Design review of a minibinder against UPF0102 protein EDC38_1458 from Pseudomonadota

Target sequence: MTYNRPASAEAGKAAEQEAERYLTAQGLTVRDRNYRCKAGEIDLVMTDGNALVFVEVRLRRHNGFASAAETVDFRKQQKLIRAAQHYLQRTGLTDRVACRFDVVAFDPRRAAGAPITWLKDAFSAI

Starting binder, 84 residues: QKIDIPEYNPDDDEDVRLFKLIYNIVLEYLADGDESEDEIAKLLKESKDSMKELLKRIKEKDLEVYKDLYKYYKELYEEYKKKQ

Co-folded model of the target and the binder:
């Protein structure tokens, strides 16, 4: 398992901006970017109709499309869930809005034109 | 880090944005140091085809941008060529 630090990663910055562009083109609206708290961080917070969407942006390293989306490790999922709970409390939205966790993954090994994968409801808080 | 990193710009053409994204992802993997030599070789081989395809499309749209990005491409693969 390997990962990159946000402060040193131009790739992470580019991927987050491409994910936002892609999701906006799909009809979602940006609510917040790079939310950070003691419990963790959220790359993007989006609105999809009446739902609040917490987005994890992934740079695929080892596996094909389905495997990388399925391999957001449990520790990372828990950090994202805790950060989302913090966000909901801070914004007064706890129990007031439907929520989900999505993954947007980029794979440098795919042919040009389709390096992005969007997994809706990629994992559950429960 | 000795290799120059092209600056991602959301206003760039789609092919240019994707080229820069893939380039930066490959650099991140190479800089991490935790990858096996087999994984690095596979990444370089597979990403090379993706970047070549994008460069071809960029060349047809804007030769000057192509020339700039080709320098990054050349530097990346020549530096790691010996390890394949």
């Amino acid at each position: 398992m390997t990962y990159n630090r946000p402060a040193s990663a131009e790739a992470g910055k580019a991927a987050e901006q491409e994910a936002e562009r892609y999701l906006t083109a799909q009809g979602l609206t940006v609510r917040d970017r790079n939310y950070r708290c003691k419990a963790g961080e959220i790359d993007l917070v989006m609105t999809d109709g009446n739902a609040l969407v917490f987005v994890e942006v992934r740079l695929r390293r080892h596996n094909g499309f389905a495997s990388a989306a399925e391999t957001v490790d449990f520790r990372k999922q828990q950090k994202l869930i805790r950060a989302a709970q913090h966000y909901l409390q801070r914004t007064g939205l706890t129990d007031r809005v439907a929520c989900r966790f999505d993954v947007v993954a980029f794979d440098p090994r795919r042919a040009a034109g389709a390096p992005i994968t969007w997994l809706k409801d990629a994992f559950s808080a429960i | 880090q000795k290799i120059d990193i092209p600056e991602y710009n959301p206003d760039d053409d789609e092919d240019v944005r994707l080229f820069k994204l893939i380039y930066n992802i490959v650099l991140e993997y190479l800089a991490d140091g935790d990858e096996s030599e087999d994984e690095i070789a596979k990444l370089l081989k597979e990403s090379k085809d993706s970047m070549k395809e994008l460069l071809k499309r960029i060349k047809e749209k804007d030769l000057e941008v192509y020339k700039d990005l080709y320098k990054y491409y050349k530097e990346l693969y020549e530096e790691y060529k010996k390890k394949q």

All structures and binding effects described here were predicted by computation, and none was measured in a laboratory.

The first candidate, S47E in the binder's second helix, was predicted to be very harmful. Ser47 had only grazed target Pro108, and with glutamate the complex could not be modelled with confidence. A long, charged side chain may have been hard to accommodate beside the proline ring.

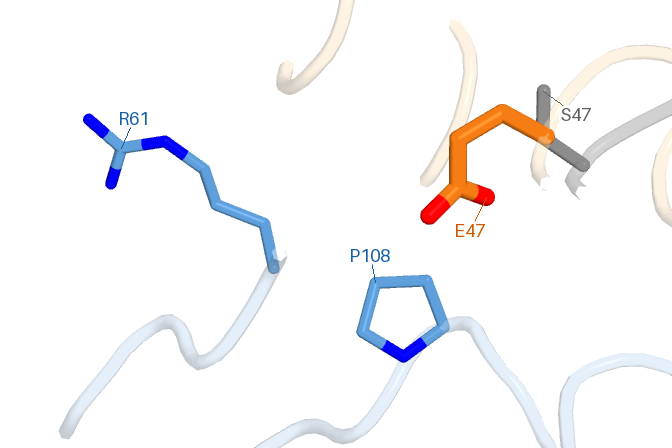
S47E near target Arg61 and Pro108, with the old side chain in gray, the new one in orange and target residues in blue. Throughout, dashed lines are the polar contacts of just the one model drawn; only those that persist from model to model count as bonds in the text.

E39R, also in the second helix, was inferior to the starting design by the score. Glu39 had made only marginal contact with target His62, and the arginine variant gave no reliable pose. The charge reversal may have been unfavorable near target Arg60 and Arg61.

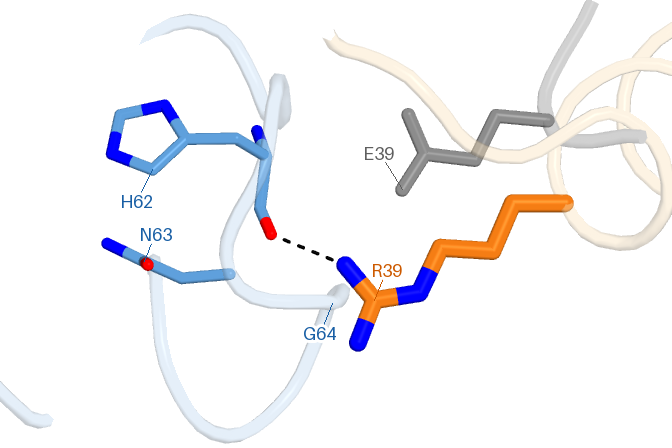
E39R with target His62, Asn63 and Gly64.

With D32N, in the first helix, the candidate was expected to be a stronger binder, and it became the baseline. Asp32 had formed a salt bridge with target Arg61, whereas the neutral asparagine only brushed Arg61 and Ser8. Elsewhere, binder Tyr8 gained a hydrogen bond to the backbone of target Glu18. The salt bridge was evidently dispensable, although the local contacts did not explain the gain.

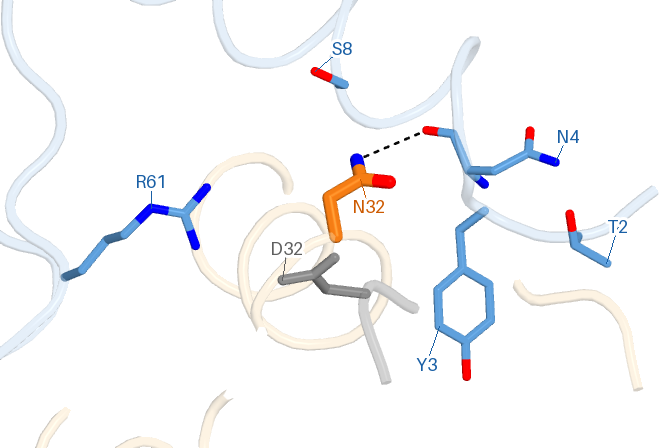
D32N with target Thr2, Tyr3, Asn4, Ser8 and Arg61.

Y29V, in the same helix, was predicted to be helpful and joined D32N in the baseline. Tyr29 had lain against target Arg60 and Arg61 and hydrogen-bonded to their backbone, while valine kept only the packing on Arg60. Binder Glu28 and Ser50 lost polar contacts, but binder Gln1 and Ile3 formed backbone hydrogen bonds with target Thr2. Removing the bulky ring may have let the binder settle differently.

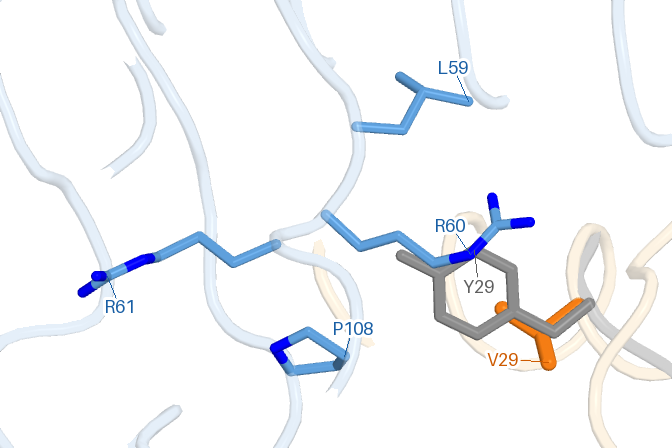
Y29V with target Leu59, Arg60, Arg61 and Pro108.

The candidate carrying E39M was far inferior by the score. Glu39 had no persistent target contact in this baseline, and methionine packed against target His62 and Asn63. However, binder Ile25 lost target Phe106, and binder Glu35 lost its salt bridge with target Arg60. Together with E39R, this suggested that the negative charge at position 39 was useful even without close contact.

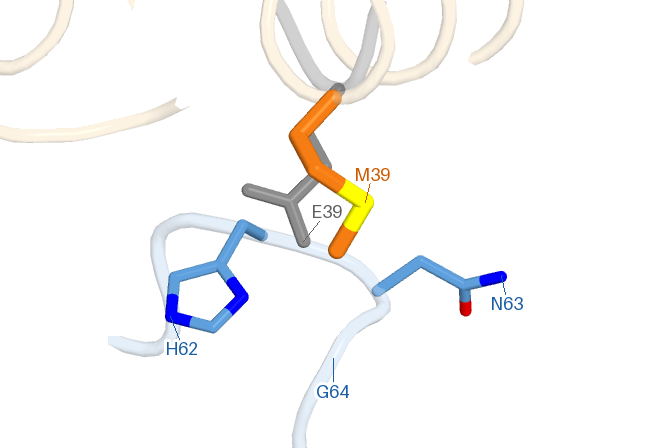
E39M with target His62, Asn63 and Gly64.

L18W, in the first helix, was expected to give a much weaker binder. Leu18 had rested on target Pro115, and tryptophan reached Glu18 and Ala114 as well. Meanwhile, binder Tyr8 lost its backbone hydrogen bond to target Glu18, and binder Ile22 lost target Ala111. The large ring probably made its extra contacts at its neighbors' expense.

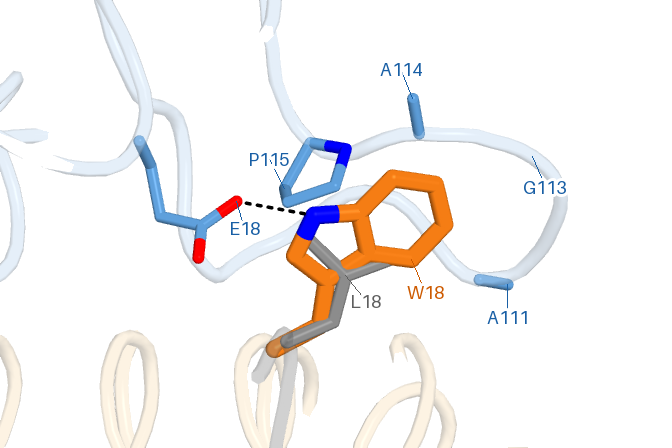
L18W with target Glu18, Ala111, Gly113, Ala114 and Pro115.

Together, Q1S, L18I and D34F were predicted to be strongly harmful. In the baseline, Gln1 had bonded to target Thr2 through the backbone, Leu18 had covered target Pro115, and the loop residue Asp34 had no lasting contact. The variant produced no trustworthy pose, and the loss could not be assigned to any one replacement.

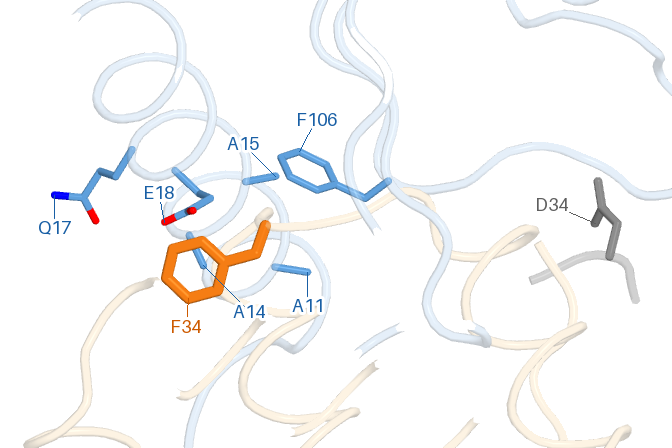
D34F, with the variant laid onto the earlier design's pose, and target Ala11, Ala14, Ala15, Gln17, Glu18 and Phe106.

E7D, in the binder's N-terminal loop, was predicted to be harmless but no improvement, so the baseline kept Glu7. The glutamate had paired with target Arg5, while the shorter aspartate lost that salt bridge and sat near the like charge of target Glu10. This ion pair apparently contributed little.

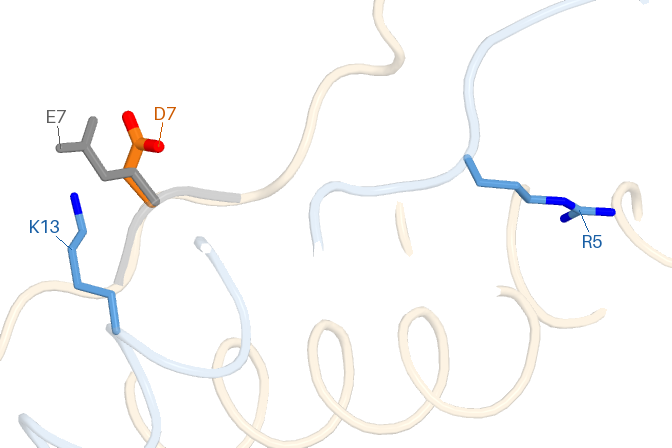
E7D with target Arg5 and Lys13.

By the score, I22K in the first helix was far inferior. Ile22 had packed against target Pro108 and Ala111. Lysine kept Pro108, reached Pro115 and hydrogen-bonded to the backbone of Arg110, but binder Leu43 lost its contact with Pro108. A long, positive side chain may have fitted poorly against this target loop, which already carried Arg109 and Arg110.

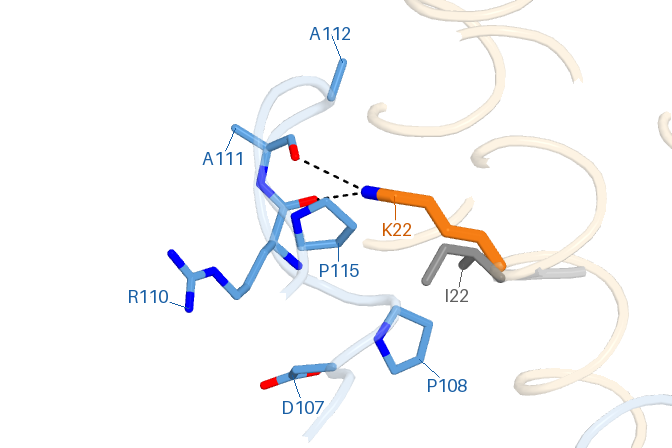
I22K with target Asp107, Pro108, Arg110, Ala111, Ala112 and Pro115.

The S47T candidate was expected to bind much more weakly. Serine had lightly touched target Pro108 and Arg109, and threonine's added methyl group brought it into packing contact with Pro108. Elsewhere, binder Ile25 lost target Phe106, and binder Glu28 lost its hydrogen bond to target Ser8. Since glutamate had also fared badly here, position 47 seemed to have little room for anything larger than serine.

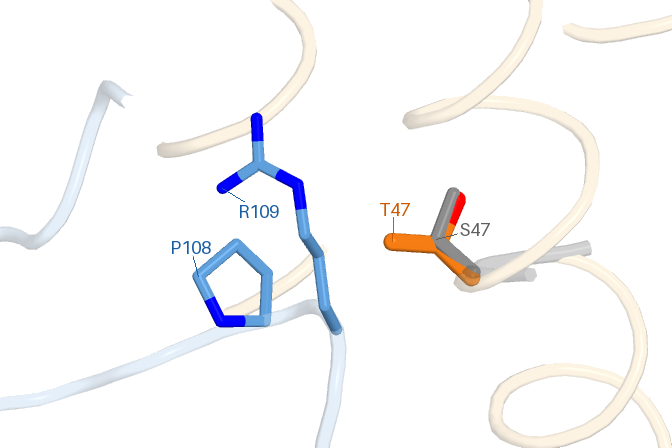
S47T with target Pro108 and Arg109.

Combining Q1R, E28D and E53D gave a candidate inferior to the baseline by the score. Binder Arg1 lacked the backbone hydrogen bond that Gln1 had made with target Thr2. In the first helix, Asp28 preserved the contacts with target Ser8 and Ala11 and added Ala7 and a salt bridge to Arg60, while binder Glu35 lost its own bridge to that arginine. In the second helix, Asp53 no longer reached target Ala112. The individual effects could not be separated.

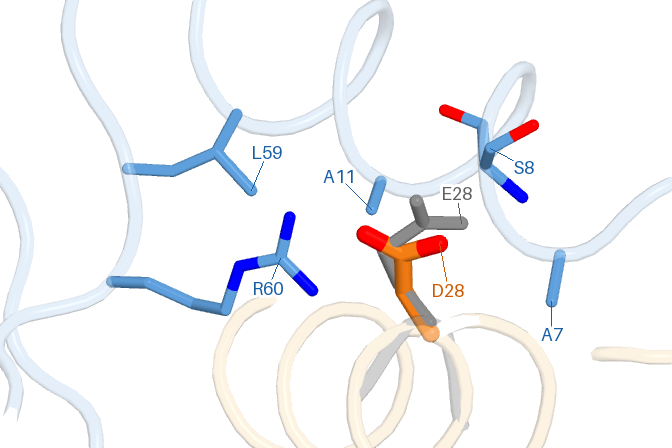
E28D with target Ala7, Ser8, Ala11, Leu59 and Arg60.

I3V, L27M and E28L were jointly predicted to be very harmful. Binder Ile3 and Leu27 had both packed against target Tyr3, but Val3 only skimmed target Thr2 and Met27 scarcely met target Ala7. Leu28 still lay on target Ser8 and Ala11, without the glutamate's hydrogen bond to the Ser8 backbone. A looser hold on the target's N-terminal segment was a plausible cause, though no replacement was tested alone.

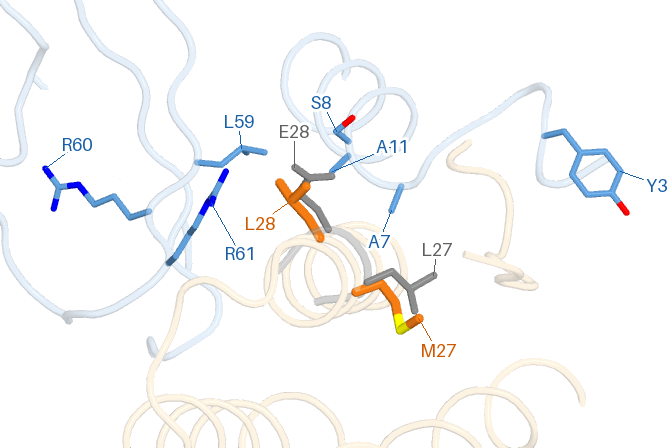
E28L and L27M with target Tyr3, Ala7, Ser8, Ala11, Leu59, Arg60 and Arg61.

A much weaker binder was expected from I25V in the first helix. Ile25 had spanned a hydrophobic patch formed by target Leu59, Phe106 and Pro108. Valine, one carbon smaller, retained Leu59 and Pro108 but fell short of Phe106, and binder Glu28 lost its contacts with target Ser8 and Ala11. The patch appeared to need the full reach of isoleucine.

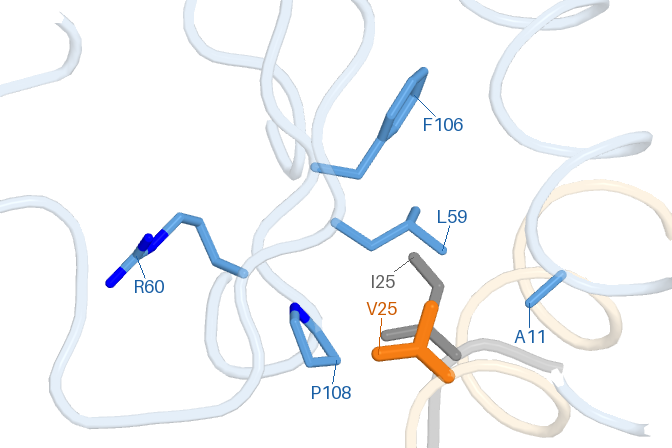
I25V with target Ala11, Leu59, Arg60, Phe106 and Pro108.

L43Q, in the second helix, was far inferior by the score. Leu43 had packed against target Pro108 and Arg109, and no dependable pose emerged with glutamine. A proline ring and the aliphatic stem of an arginine offer a nonpolar surface, which probably suited leucine better than a polar amide.

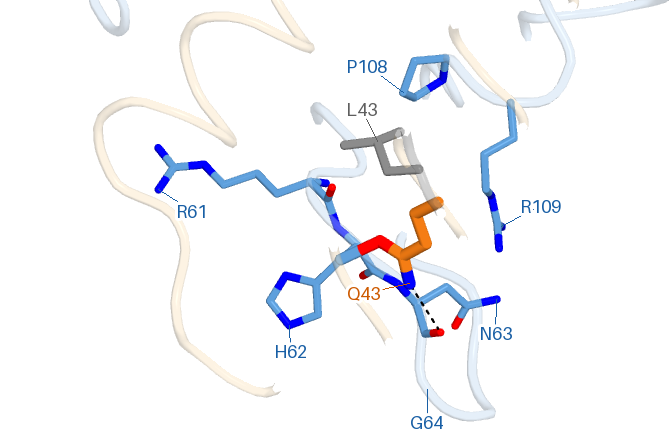
L43Q with target Arg61, His62, Asn63, Gly64, Pro108 and Arg109.

The prediction for R17P, in the first helix, was one of severe harm. Arg17 had formed a salt bridge with target Glu18 and packed against target Arg21 despite their like charges. The proline variant could not be placed confidently on the target. Proline lacks both the charge and the backbone amide hydrogen, so it may have cost the salt bridge and disturbed the helix.

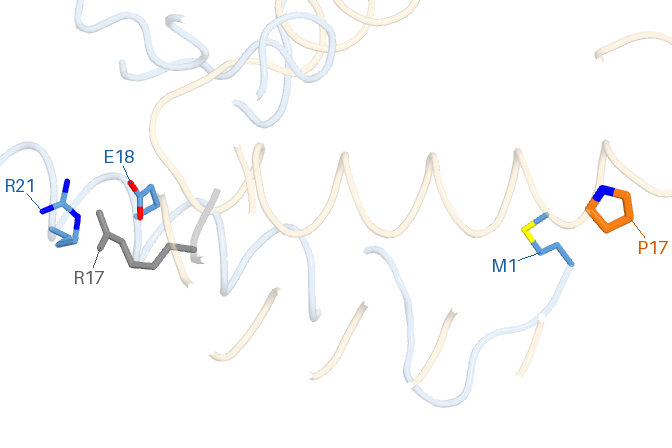
R17P, with the variant laid onto the earlier design's pose, and target Met1, Glu18 and Arg21.

I3P, in the N-terminal loop, was expected to yield a weaker binder. Ile3 had packed against target Met1 and Tyr3 and shared a backbone hydrogen bond with Thr2. Proline kept only Tyr3, and binder Gln1 and Lys2 also lost Thr2. Its rigid ring, unable to donate a backbone hydrogen bond, probably disrupted the pairing of the two chain ends.

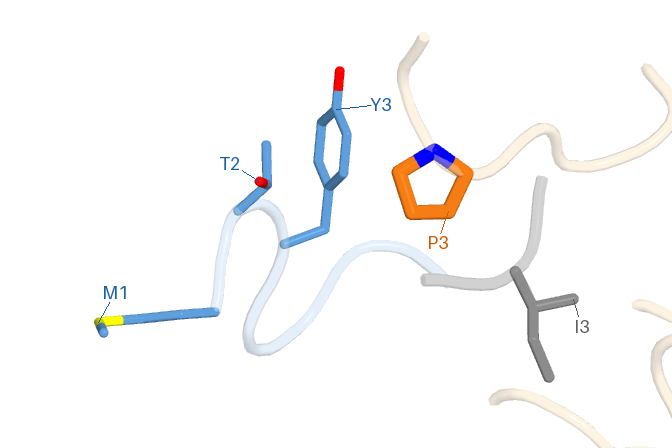
I3P with target Met1, Thr2 and Tyr3.

The candidate with I22S, N24L and E60K was superior by the score and became the baseline. Ser22 gave up the isoleucine's contact with target Ala111, but stayed against Pro108 and hydrogen-bonded to its backbone. Leu24, also in the first helix, kept the asparagine's contacts with target Glu10 and Ala11 and added Pro6. Position 60, in the third helix, had no stable target contact with either side chain. The new hydrogen bond and wider nonpolar packing may have outweighed the loss of binder Ile3's bond to target Thr2, but the credit belonged to the set as a whole.

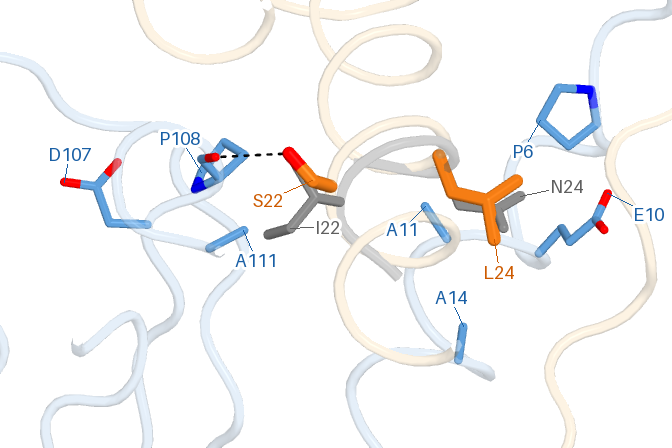
N24L and I22S with target Pro6, Glu10, Ala11, Ala14, Asp107, Pro108 and Ala111.

L43I, L54F and R57L, all in the second helix, were together predicted to be harmful. Ile43 only grazed target Arg109, on which leucine had packed. Phe54 kept target Ala112 but lost Ala111, and Leu57 lacked the arginine's hydrogen bond to the Ala112 backbone. Binder Ser22 also lost its bond to target Pro108. The combination seemed to fit this target loop less well, with no single replacement identifiable as the cause.

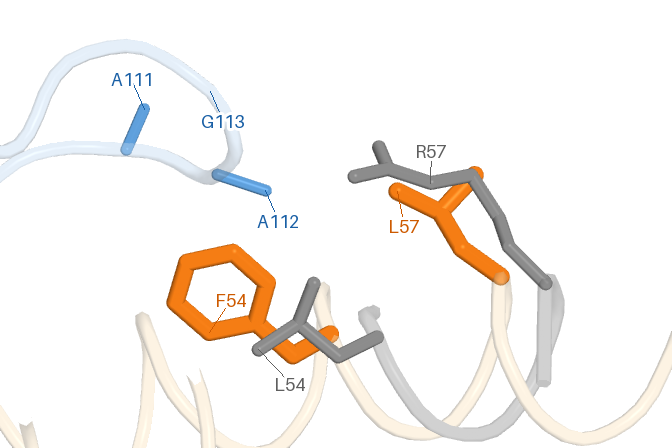
L54F and R57L with target Ala111, Ala112 and Gly113.

The best design overall carried I22S, N24L, Y29V, D32N and E60K. It was far superior to the starting design by the score, and its interface was predicted with confidence.

Final binder: QKIDIPEYNPDDDEDVRLFKLSYLIVLEVLANGDESEDEIAKLLKESKDSMKELLKRIKKKDLEVYKDLYKYYKELYEEYKKKQ

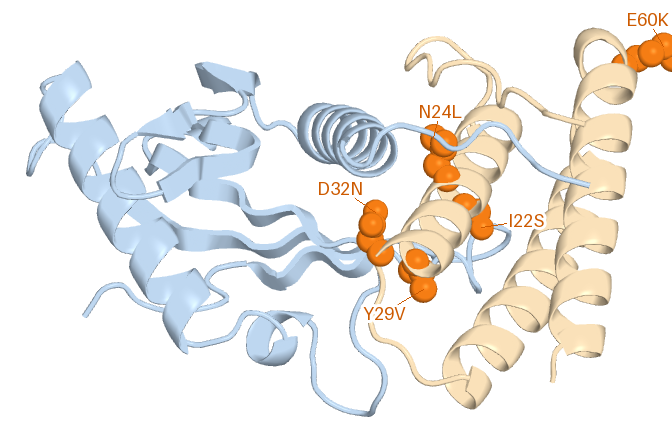
The whole final complex, with the target in pale blue, the binder in pale orange and the side chains that differ from the start as orange spheres.

For this target, the predictions favored a closely fitted aliphatic face on the binder's first helix. Ile25 covered target Leu59 and Pro108, Leu18 sat on target Pro115, and Leu21, which was never varied, met target Ala14, Ala15 and Phe106. Leu24 extended this face toward target Pro6. At its edge, binder Arg17 supplied a positive partner for target Glu18, and binder Tyr8 a hydrogen-bonding aromatic ring.

Along the target loop from Pro108 to Ala112, the predictions favored leucine at binder position 43 and a small serine at 47. The best design also packed Leu54 there and bonded to the loop's backbone through Ser22, Ser50 and Arg57, although their separate contributions were not established. Glutamate was preferred at position 39, where it finally hydrogen-bonded to target Asn63, as were valine over tyrosine at 29 and asparagine over aspartate at 32.

The predictions argued against enlarging binder positions 18 or 47, shortening Ile25, and placing lysine at 22, glutamine at 43 or proline at 3 or 17. Added contacts were an unreliable guide, since several replacements touched more of the target while existing contacts elsewhere were lost and predicted binding weakened.